Client: This site on a GAF domain-containing protein from Microbacteriaceae sets a largely hydrophobic helix among loops rich in aspartate. How does a nanobody cover the greasy surface while accommodating the charges around it?

The target sequence is: MSSLRAELGASDPEFVLQLPDGWVRMDASDDSRDALLQQARERLMRAHRPELYARMRQSLLEAFEQLQRAGGAAVILPIGDVEGYVPASLSAAFRSGSGGEGLDAAVAGLIADGGTPLGDDRRFVRREARDETVQDGQRLGITTVHYLTPVPRTNRSRMLVLTAVMPHPVDVPDDEPLLVATRFLMDAMVATLRWRRPAGASA

The starting nanobody is: EVQLQASGGGLVQAGGSLRLSCAASRSISDILIIGWYRQAPGKQRELVASINYADQRRYPDSVKGRFAISRDNAENTVYLQMNSLKPEDTAVYYCNTWVGRRESFWGQGTQVTVSS

This is the structural model for those sequences.
Amino acid sequence: MSSLRAELGASDPEFVLQLPDGWVRMDASDDSRDALLQQARERLMRAHRPELYARMRQSLLEAFEQLQRAGGAAVILPIGDVEGYVPASLSAAFRSGSGGEGLDAAVAGLIADGGTPLGDDRRFVRREARDETVQDGQRLGITTVHYLTPVPRTNRSRMLVLTAVMPHPVDVPDDEPLLVATRFLMDAMVATLRWRRPAGASA
Amino acid sequence: EVQLQASGGGLVQAGGSLRLSCAASRSISDILIIGWYRQAPGKQRELVASINYADQRRYPDSVKGRFAISRDNAENTVYLQMNSLKPEDTAVYYCNTWVGRRESFWGQGTQVTVSS
């Protein structure tokens, strides 16, 4: 089957998340990227802030490249100053089971590795991990939360994987108030997930 | 944009209980996070309970086990059940959304006074 035919016959459904003020969603399309860049340009040039626009443009382009490299569907990130939580982003990607294993094997692995429901929302398996990395010679902590949910009407053969990435200083404890607040917000956003029916083709 | 109004305060004896209500101007099912805060005279406002869209709940140690936050989407209301009240719980109580930048819409709050 050609790549085009596979895409048309197996198009993933659209999903919607509720975002807090100051957060935006960028889809993995040139139109979405260009629309956000245009908005930022118009706003910041009107405010006589071209150097801030240059930094914002670079950040959005980097986020878009990472989204495309990962084969992701969307990334959700704050624009402007963020108070009350650590810097964070939420990305979304569709995945299929490989080799006929399907979603059940991935879910079983996450549960064995400490995965839980998302609060009372049993649509999701939630798994948190904390890692360290070195960036520019300095240690950096990264807290990551994965959220797995099956795509409707796929008999659990296809999943949406949402990934929250929360960089922070390496010495920040797990119960630090800003990190706790950020997890609380990520969980809230993911829990708002709703599926939309595809227009025309599969209704 | 969402307006939240706290009510249900009053005078209660130490060891007693009180239930506060937070009514929303529109559906609370559209709100990511709702928190209860309190402010005693001369003190900073502090969070005492929060609930998010995923129905997760958090409390500081000072009230954990005594306070319980809940919500009723059908009544469009968030509640704070306060048990085993102490004089140090005396404060004006507020409810508000937490979105990181929502400092300007605190409203009147509701006074809770705990007598010894």
């Amino acid at each position: 089957m050609s790549s085009l035919r596979a895409e048309l016959g197996a198009s993933d459904p659209e999903f919607v998340l509720q975002l807090p003020d100051g957060w935006v969603r960028m889809d993995a399309s040139d139109d979405s990227r260009d629309a956000l860049l245009q908005q930022a340009r118009e706003r910041l040039m009107r405010a006589h802030r071209p150097e801030l626009y240059a930094r914002m443009r670079q950040s959005l382009l980097e986020a878009f490249e990472q989204l495309q490299r990962a084969g992701g569907a969307a990334v959700i990130l704050p624009i402007g100053d963020v108070e009350g939580y650590v810097p964070a982003s939420l990305s979304a990607a569709f995945r299929s089971g490989s080799g006929g294993e399907g979603l059940d094997a991935a879910v079983a692995g996450l549960i064995a590795d400490g995965g839980t429901p998302l609060g009372d929302d049993r649509r999701f398996v939630r798994r948190e991990a904390r890692d360290e990395t070195v960036q520019d010679g300095q240690r950096l902590g990264i807290t990551t939360v994965h959220y797995l949910t099956p795509v409707p009407r796929t008999n659990r053969s296809r999943m949406l994987v949402l990934t929250a990435v929360m960089p922070h200083p390496v010495d920040v404890p797990d119960d630090e108030p800003l990190l706790v607040a950020t997890r609380f917000l990520m969980d809230a956003m993911v829990a708002t997930l709703r599926w939309r029916r595809p227009a025309g083709a599969s209704a | 944009e969402v307006q939240l109004q706290a009510s249900g305060g009053g005078l209660v004896q130490a060891g007693g209980s009180l239930r506060l209500s937070c009514a929303a101007s529109r559906s609370i099912s559209d709100i990511l996070i709702i928190g209860w805060y309190r402010q005693a005279p001369g003190k900073q406002r502090e969070l005492v309970a929060s609930i998010n869209y995923a129905d997760q709940r958090r409390y500081p140690d000072s009230v954990k086990g005594r306070f319980a936050i809940s919500r009723d989407n059908a009544e469009n209301t968030v509640y704070l059940q306060m048990n085993s009240l102490k004089p140090e719980d005396t404060a004006v109580y507020y409810c508000n959304t937490w979105v990181g930048r929502r400092e300007s819409f605190w409203g009147q709050g509701t006074q809770v006074t705990v007598s010894s």

Consultant: The structures and binding outcomes here all come from a predictive model, not from measurement. Numbering runs sequentially along each chain, without an antibody scheme.

At the start, the binder's CDR2 loop covers the helix. Its S50, N52, Q56 and R58 gather around target F184, while its Y53 lies against target A188, A191 and T192. CDR1 adds hydrophobic contacts through L32 and I33, and CDR3 reaches target D21 and D81 with arginines. Each candidate edits the template, meaning the best binder so far.

Client: What happens with R58Y, R101G and R102G?

Consultant: A large predicted loss. In CDR2, tyrosine keeps position 58 against target V180 and F184. In CDR3, however, the glycines give up R101's hydrogen bond to the backbone of target D81 and R102's salt bridge to target D21. Losing those polar links, and perhaps loosening the loop, is the likelier cause.

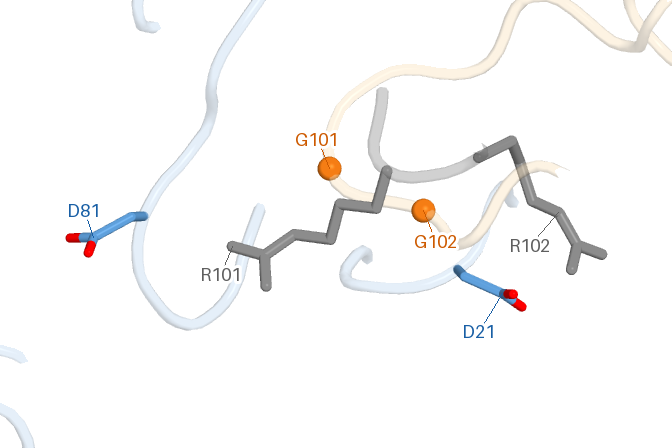
R101G and R102G beside target D21 and D81, with old side chains gray, new ones orange and target residues blue. Only one of the repeated predictions is pictured each time, with dashes for its possible hydrogen bonds; the description keeps to bonds found in a majority of the models.

Client: And D55G with E103G?

Consultant: This candidate comes out ahead in the prediction and becomes the template. Binder D55 holds a negative charge close to target D120, whereas glycine only grazes that residue, so the edit plausibly relieves repulsion. CDR3 position 103 has no stable target contact before or after, but both edits remove an acid, and their contributions cannot be separated.

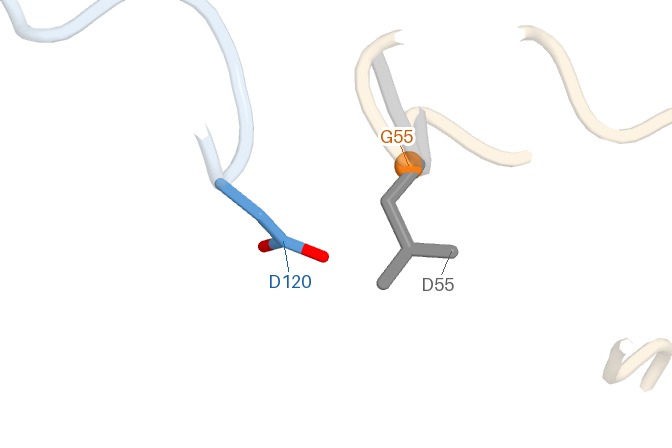
D55G beside target D120.

Client: How about L32Y, Q56K and G100Y?

Consultant: They are predicted to be very harmful, leaving no reliable binding pose. In the template, binder L32 fits against target P20, A188 and M189, and binder Q56 hydrogen-bonds to target D187. Tyrosine may be too bulky at 32 or at CDR3 position 100, and lysine may not reproduce the glutamine's bond.

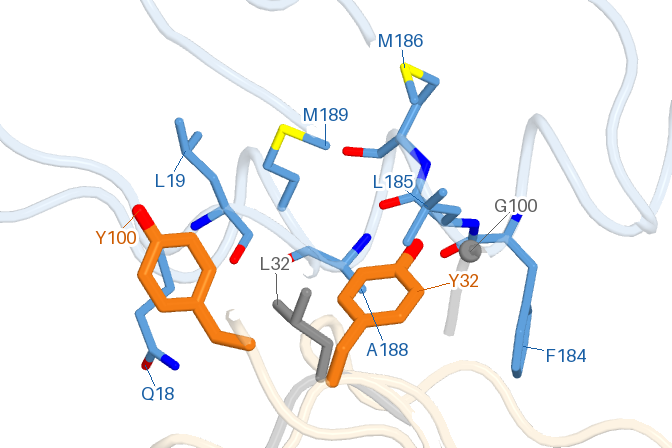
L32Y and G100Y overlaid on the template's pose, with target residues including L185, A188 and M189.

Client: What do Y53E, R58F and V99T do?

Consultant: They bring a large predicted loss, and the binder's placement becomes uncertain. Y53E swaps a ring lying on target A188, A191 and T192 for a charge that is probably costly to bury there. V99T likewise adds polarity where CDR3 meets target P20. The share due to R58F is unknown.

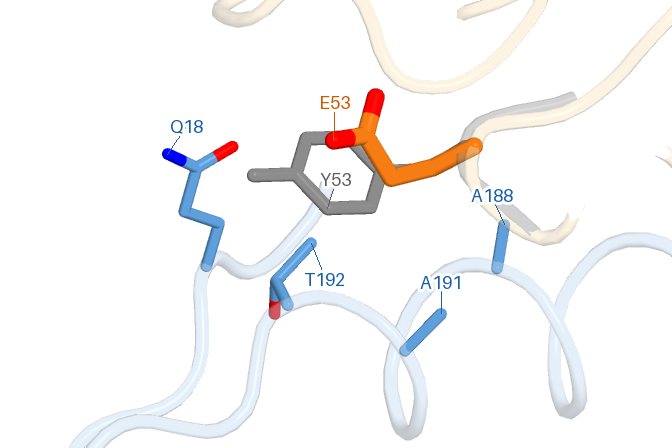
Y53E with target Q18, A188, A191 and T192.

Client: Suppose the edits are S50D, R57K and W98F?

Consultant: That candidate falls far behind in the prediction. The binder shifts, and its F98 picks up target V86, L178 and A181. But binder N52 loses its hydrogen bond to the backbone of target F184, CDR1 loses packing on target A188 and L185, and binder D30 approaches the like-charged target D21. An aspartate against target F184 may provoke the shift, while binder K57 makes no lasting contact.

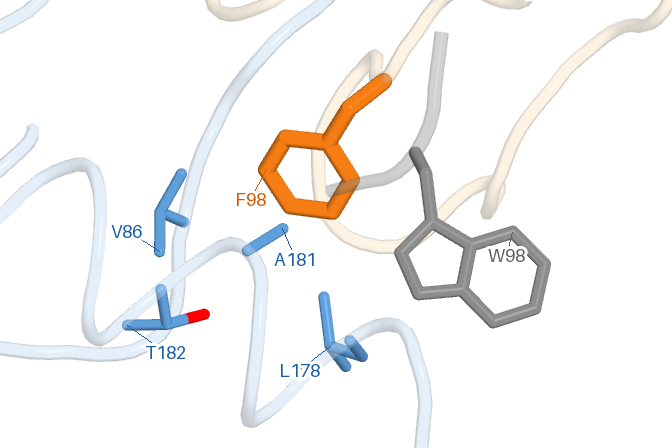
W98F with target V86, L178, A181 and T182.

Client: What about L32A, I51F and R57I?

Consultant: The predicted loss is large, with no dependable pose. Alanine is probably too short to replace the leucine's contacts with target P20, A188 and M189. Binder I51 and R57 only skim the target, so any harm from editing them might come through the shape of CDR2.

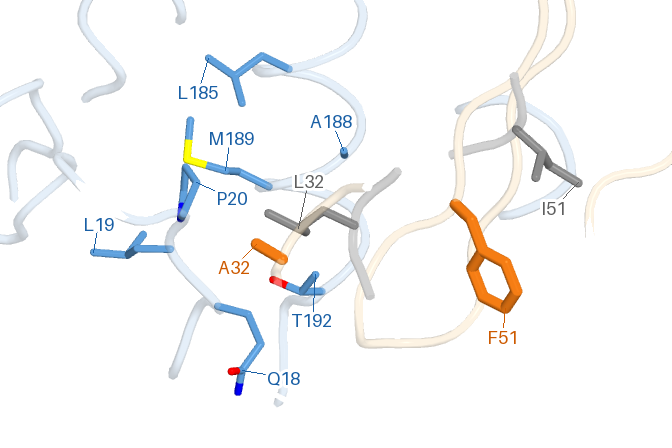
L32A and I51F with target residues including P20, A188 and M189.

Client: How do Y53H and A54R fare?

Consultant: Far behind in the prediction, without a settled pose. Binder A54 nestles against target L118, and its backbone hydrogen-bonds to that of target D120. Arginine might seem suited to an acidic loop, but may not fit where the backbones come so close. Histidine also offers the helix a smaller, more polar ring.

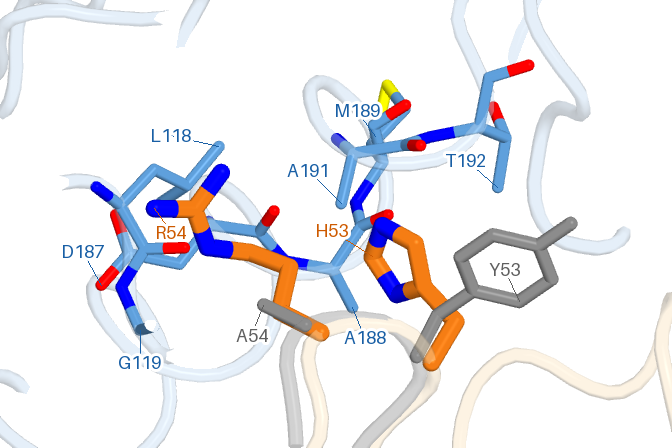
Y53H and A54R overlaid on the template's pose, with target residues including L118, A188 and T192.

Client: And D30T, N52M and R58E?

Consultant: Together they are predicted to be very harmful, and no trustworthy pose emerges. Methionine lacks the amide with which binder N52 bonds to the backbone of target F184. Glutamate at 58 brings a shorter, acidic side chain to target V180 and F184. Either could matter more than editing binder D30, which just brushes target Q18.

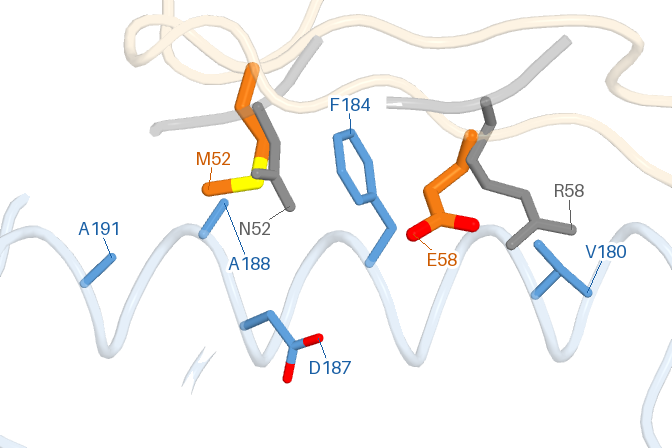
N52M and R58E with target residues including V180, F184 and A188.

Client: What comes of N52L, R57Y and G100Q?

Consultant: A large predicted loss, with the pose unresolved. Leucine is about the size of asparagine but cannot make its hydrogen bond to target F184, which suggests that filling the space is insufficient. The other edits put new side chains at the interface's fringe and could also contribute.

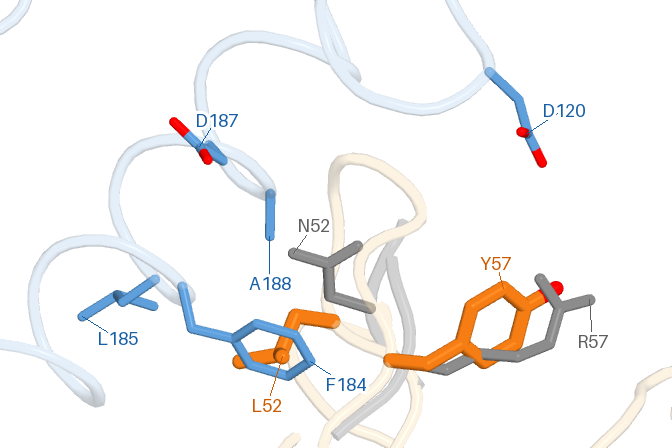
N52L and R57Y overlaid on the template's pose, with target residues including D120 and F184.

Client: How about S50T, A54V and G55L?

Consultant: This candidate comes out far behind in the prediction and cannot be placed reliably. Each edit enlarges a small CDR2 residue: S50 against target F184, A54 against target L118, and G55 near target D120. The branched side chains may keep the loop from lying close.

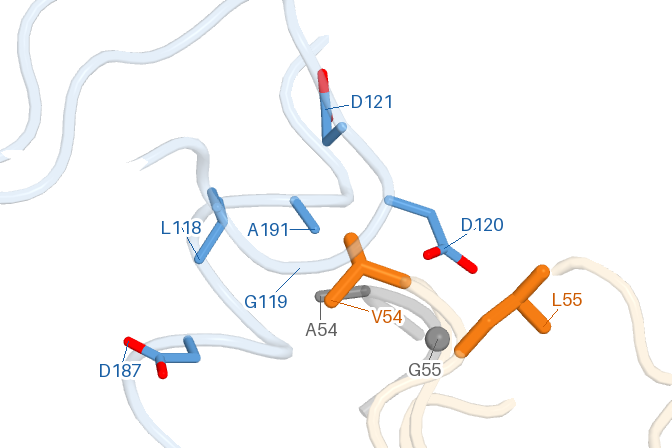
A54V and G55L overlaid on the template's pose, with target residues including L118, G119 and D120.

Client: What do I31F, G55D and R57T give?

Consultant: A large predicted loss, with no clear pose. G55D restores the acid near target D120, so renewed repulsion is a reasonable suspicion. Binder I31 and R57 hardly meet the target, and their contacts explain little.

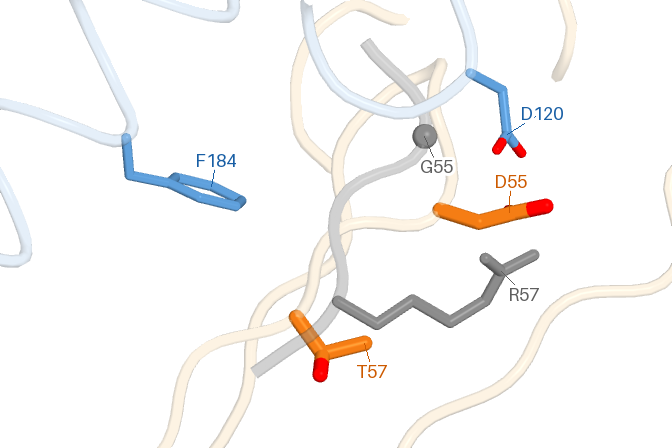
R57T and G55D with target D120 and F184.

Client: And Y53F paired with G55D?

Consultant: The pair is predicted to be very harmful. Binder F53 keeps target A188 and T192 but no longer rests on target A191. Binder D55 finds no stable partner, and neighbouring A54 loses its backbone bond to target D120. That fits an acid pushing the loops apart, although the missing tyrosine hydroxyl may matter too.

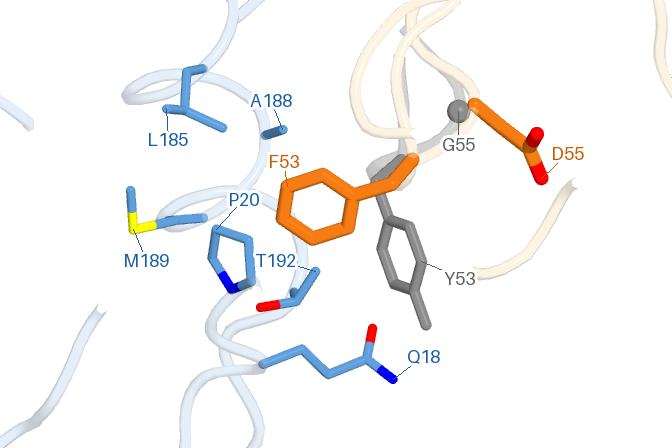
Y53F and G55D with target residues including A188, M189 and T192.

Client: What happens with Y53L and R101G?

Consultant: The prediction puts this candidate far behind. Leucine scarcely reaches target A188, A191 and T192, which the tyrosine ring covers. Glycine also removes the salt bridge that binder R101 makes with target D21 in this template. Lost packing and lost charge pairing may both count.

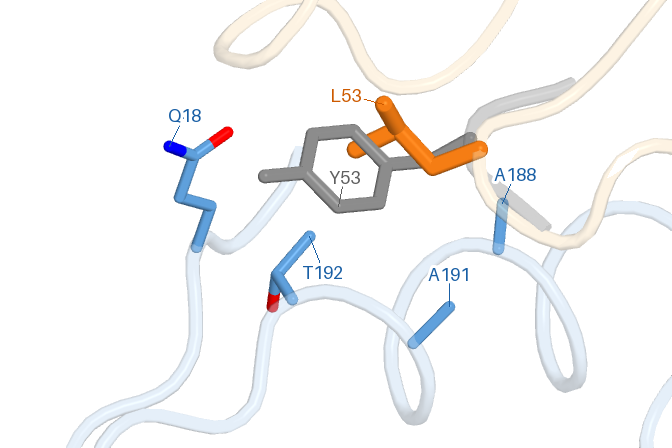
Y53L with target Q18, A188, A191 and T192.

Client: How do I31V, N52D and Y53F fare?

Consultant: They produce a large predicted loss and an uncertain pose. All look conservative, but aspartate cannot donate a hydrogen bond as asparagine does, and it would put a charge against target F184. I suspect N52D, though Y53F also appears in an earlier losing candidate.

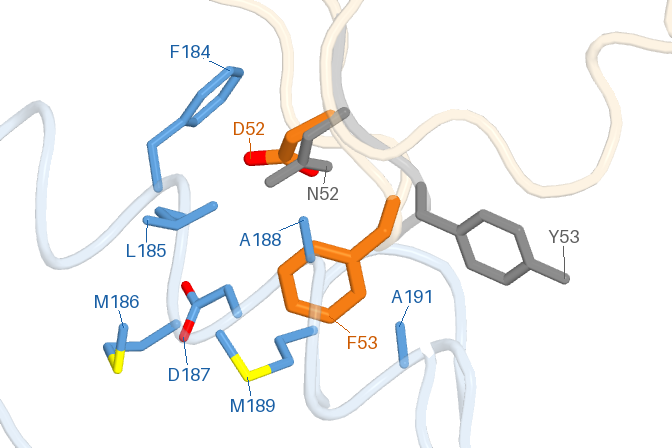
N52D and Y53F overlaid on the template's pose, with target residues including F184, D187 and A188.

Client: What about N52H with G55Y?

Consultant: They are predicted to be very harmful, with no credible pose. Histidine can donate a hydrogen bond, but its ring may not fit the asparagine's place by target F184 and A188. Tyrosine at 55 adds bulk near target D120 and takes away glycine's backbone freedom.

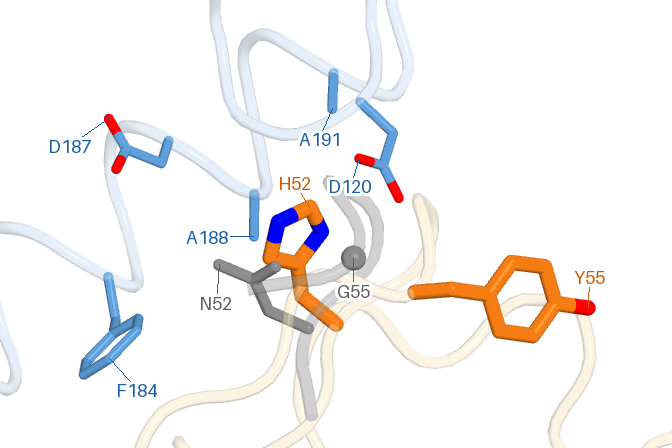
N52H and G55Y with target residues including D120, F184 and A188.

Client: And R58Y, W98L and R102G?

Consultant: A predicted gain, making this candidate the template. Binder Y58 lies on target V180 and F184 as the arginine does, and an aromatic ring plausibly suits that hydrophobic patch better. In CDR3, W98's backbone hydrogen bond to target Y85 disappears, and leucine makes no lasting contact. Binder R102 already lacks a stable partner, so glycine sacrifices little.

No edit earns the credit alone. Still, R58Y and R102G also occur in the first candidate, which points to R101G as the liability there, albeit on a different template.

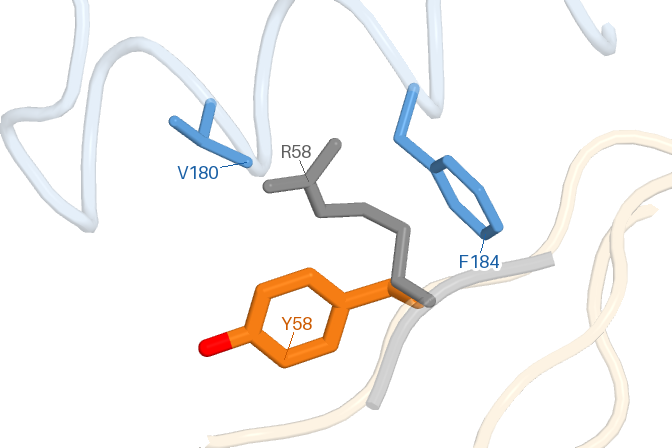
R58Y with target V180 and F184.

Client: What do D30N, A54Y and R101W do?

Consultant: That candidate comes out far behind in the prediction, with no reliable pose. Tyrosine probably crowds the alanine's spot by target L118 and D120, as valine and arginine may. Binder R101 only grazes target L19 and D21 in this template, but tryptophan adds bulk and removes a positive charge there. D30N alters only a marginal contact with target Q18.

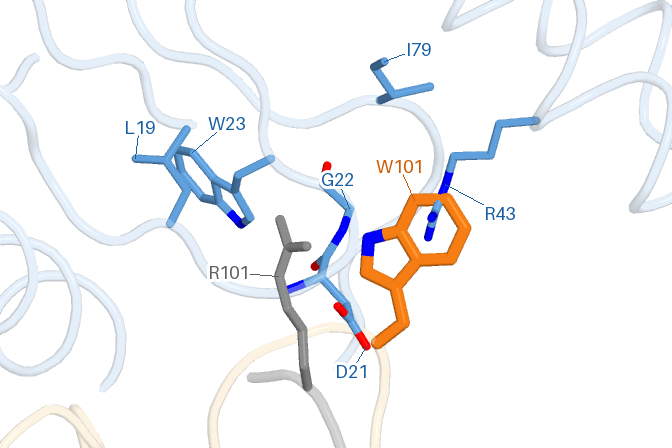
R101W overlaid on the template's pose, with target residues including L19, D21 and W23.

Client: Which design is best overall?

Consultant: The one carrying D55G, R58Y, W98L, R102G and E103G. It comes out far ahead of the start in the prediction, with a confidently modelled interface.

Its sequence is: EVQLQASGGGLVQAGGSLRLSCAASRSISDILIIGWYRQAPGKQRELVASINYAGQRYYPDSVKGRFAISRDNAENTVYLQMNSLKPEDTAVYYCNTLVGRGGSFWGQGTQVTVSS

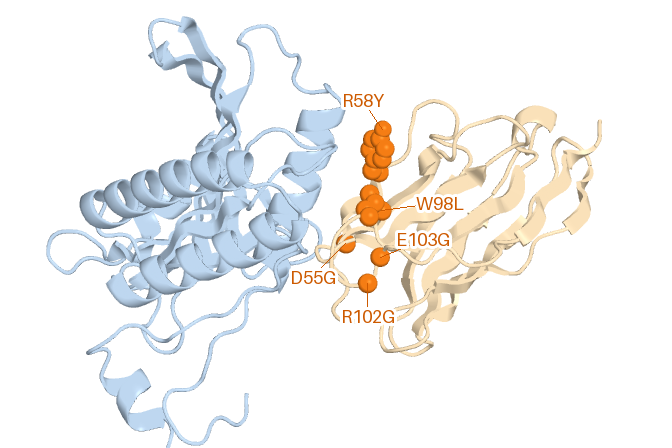
The final complex, with the target pale blue, the binder pale orange and side chains that differ from the start as orange spheres.

Client: So what does this target want from a binder?

Consultant: The predictions favor a close-fitting CDR2 on the helix, though the edits come in groups, so each preference is an inference. Binder N52 and Q56 supply amides that bond to the backbone of target F184 and to target D187, respectively. Binder Y53 covers target A188, A191 and T192 and hydrogen-bonds to target R194, while binder Y58 covers target V180 and F184. The binder's L32, I33 and V99 extend the hydrophobic contact.

They also favor small, uncharged residues at binder positions 50, 54 and 55, and keeping arginine at 101, whereas 98, 102 and 103 can accept smaller side chains. They disfavor acids near target D120 or against the helix, extra bulk at binder 54 and 55, and replacing binder L32, N52 or Y53, even with something that looks similar.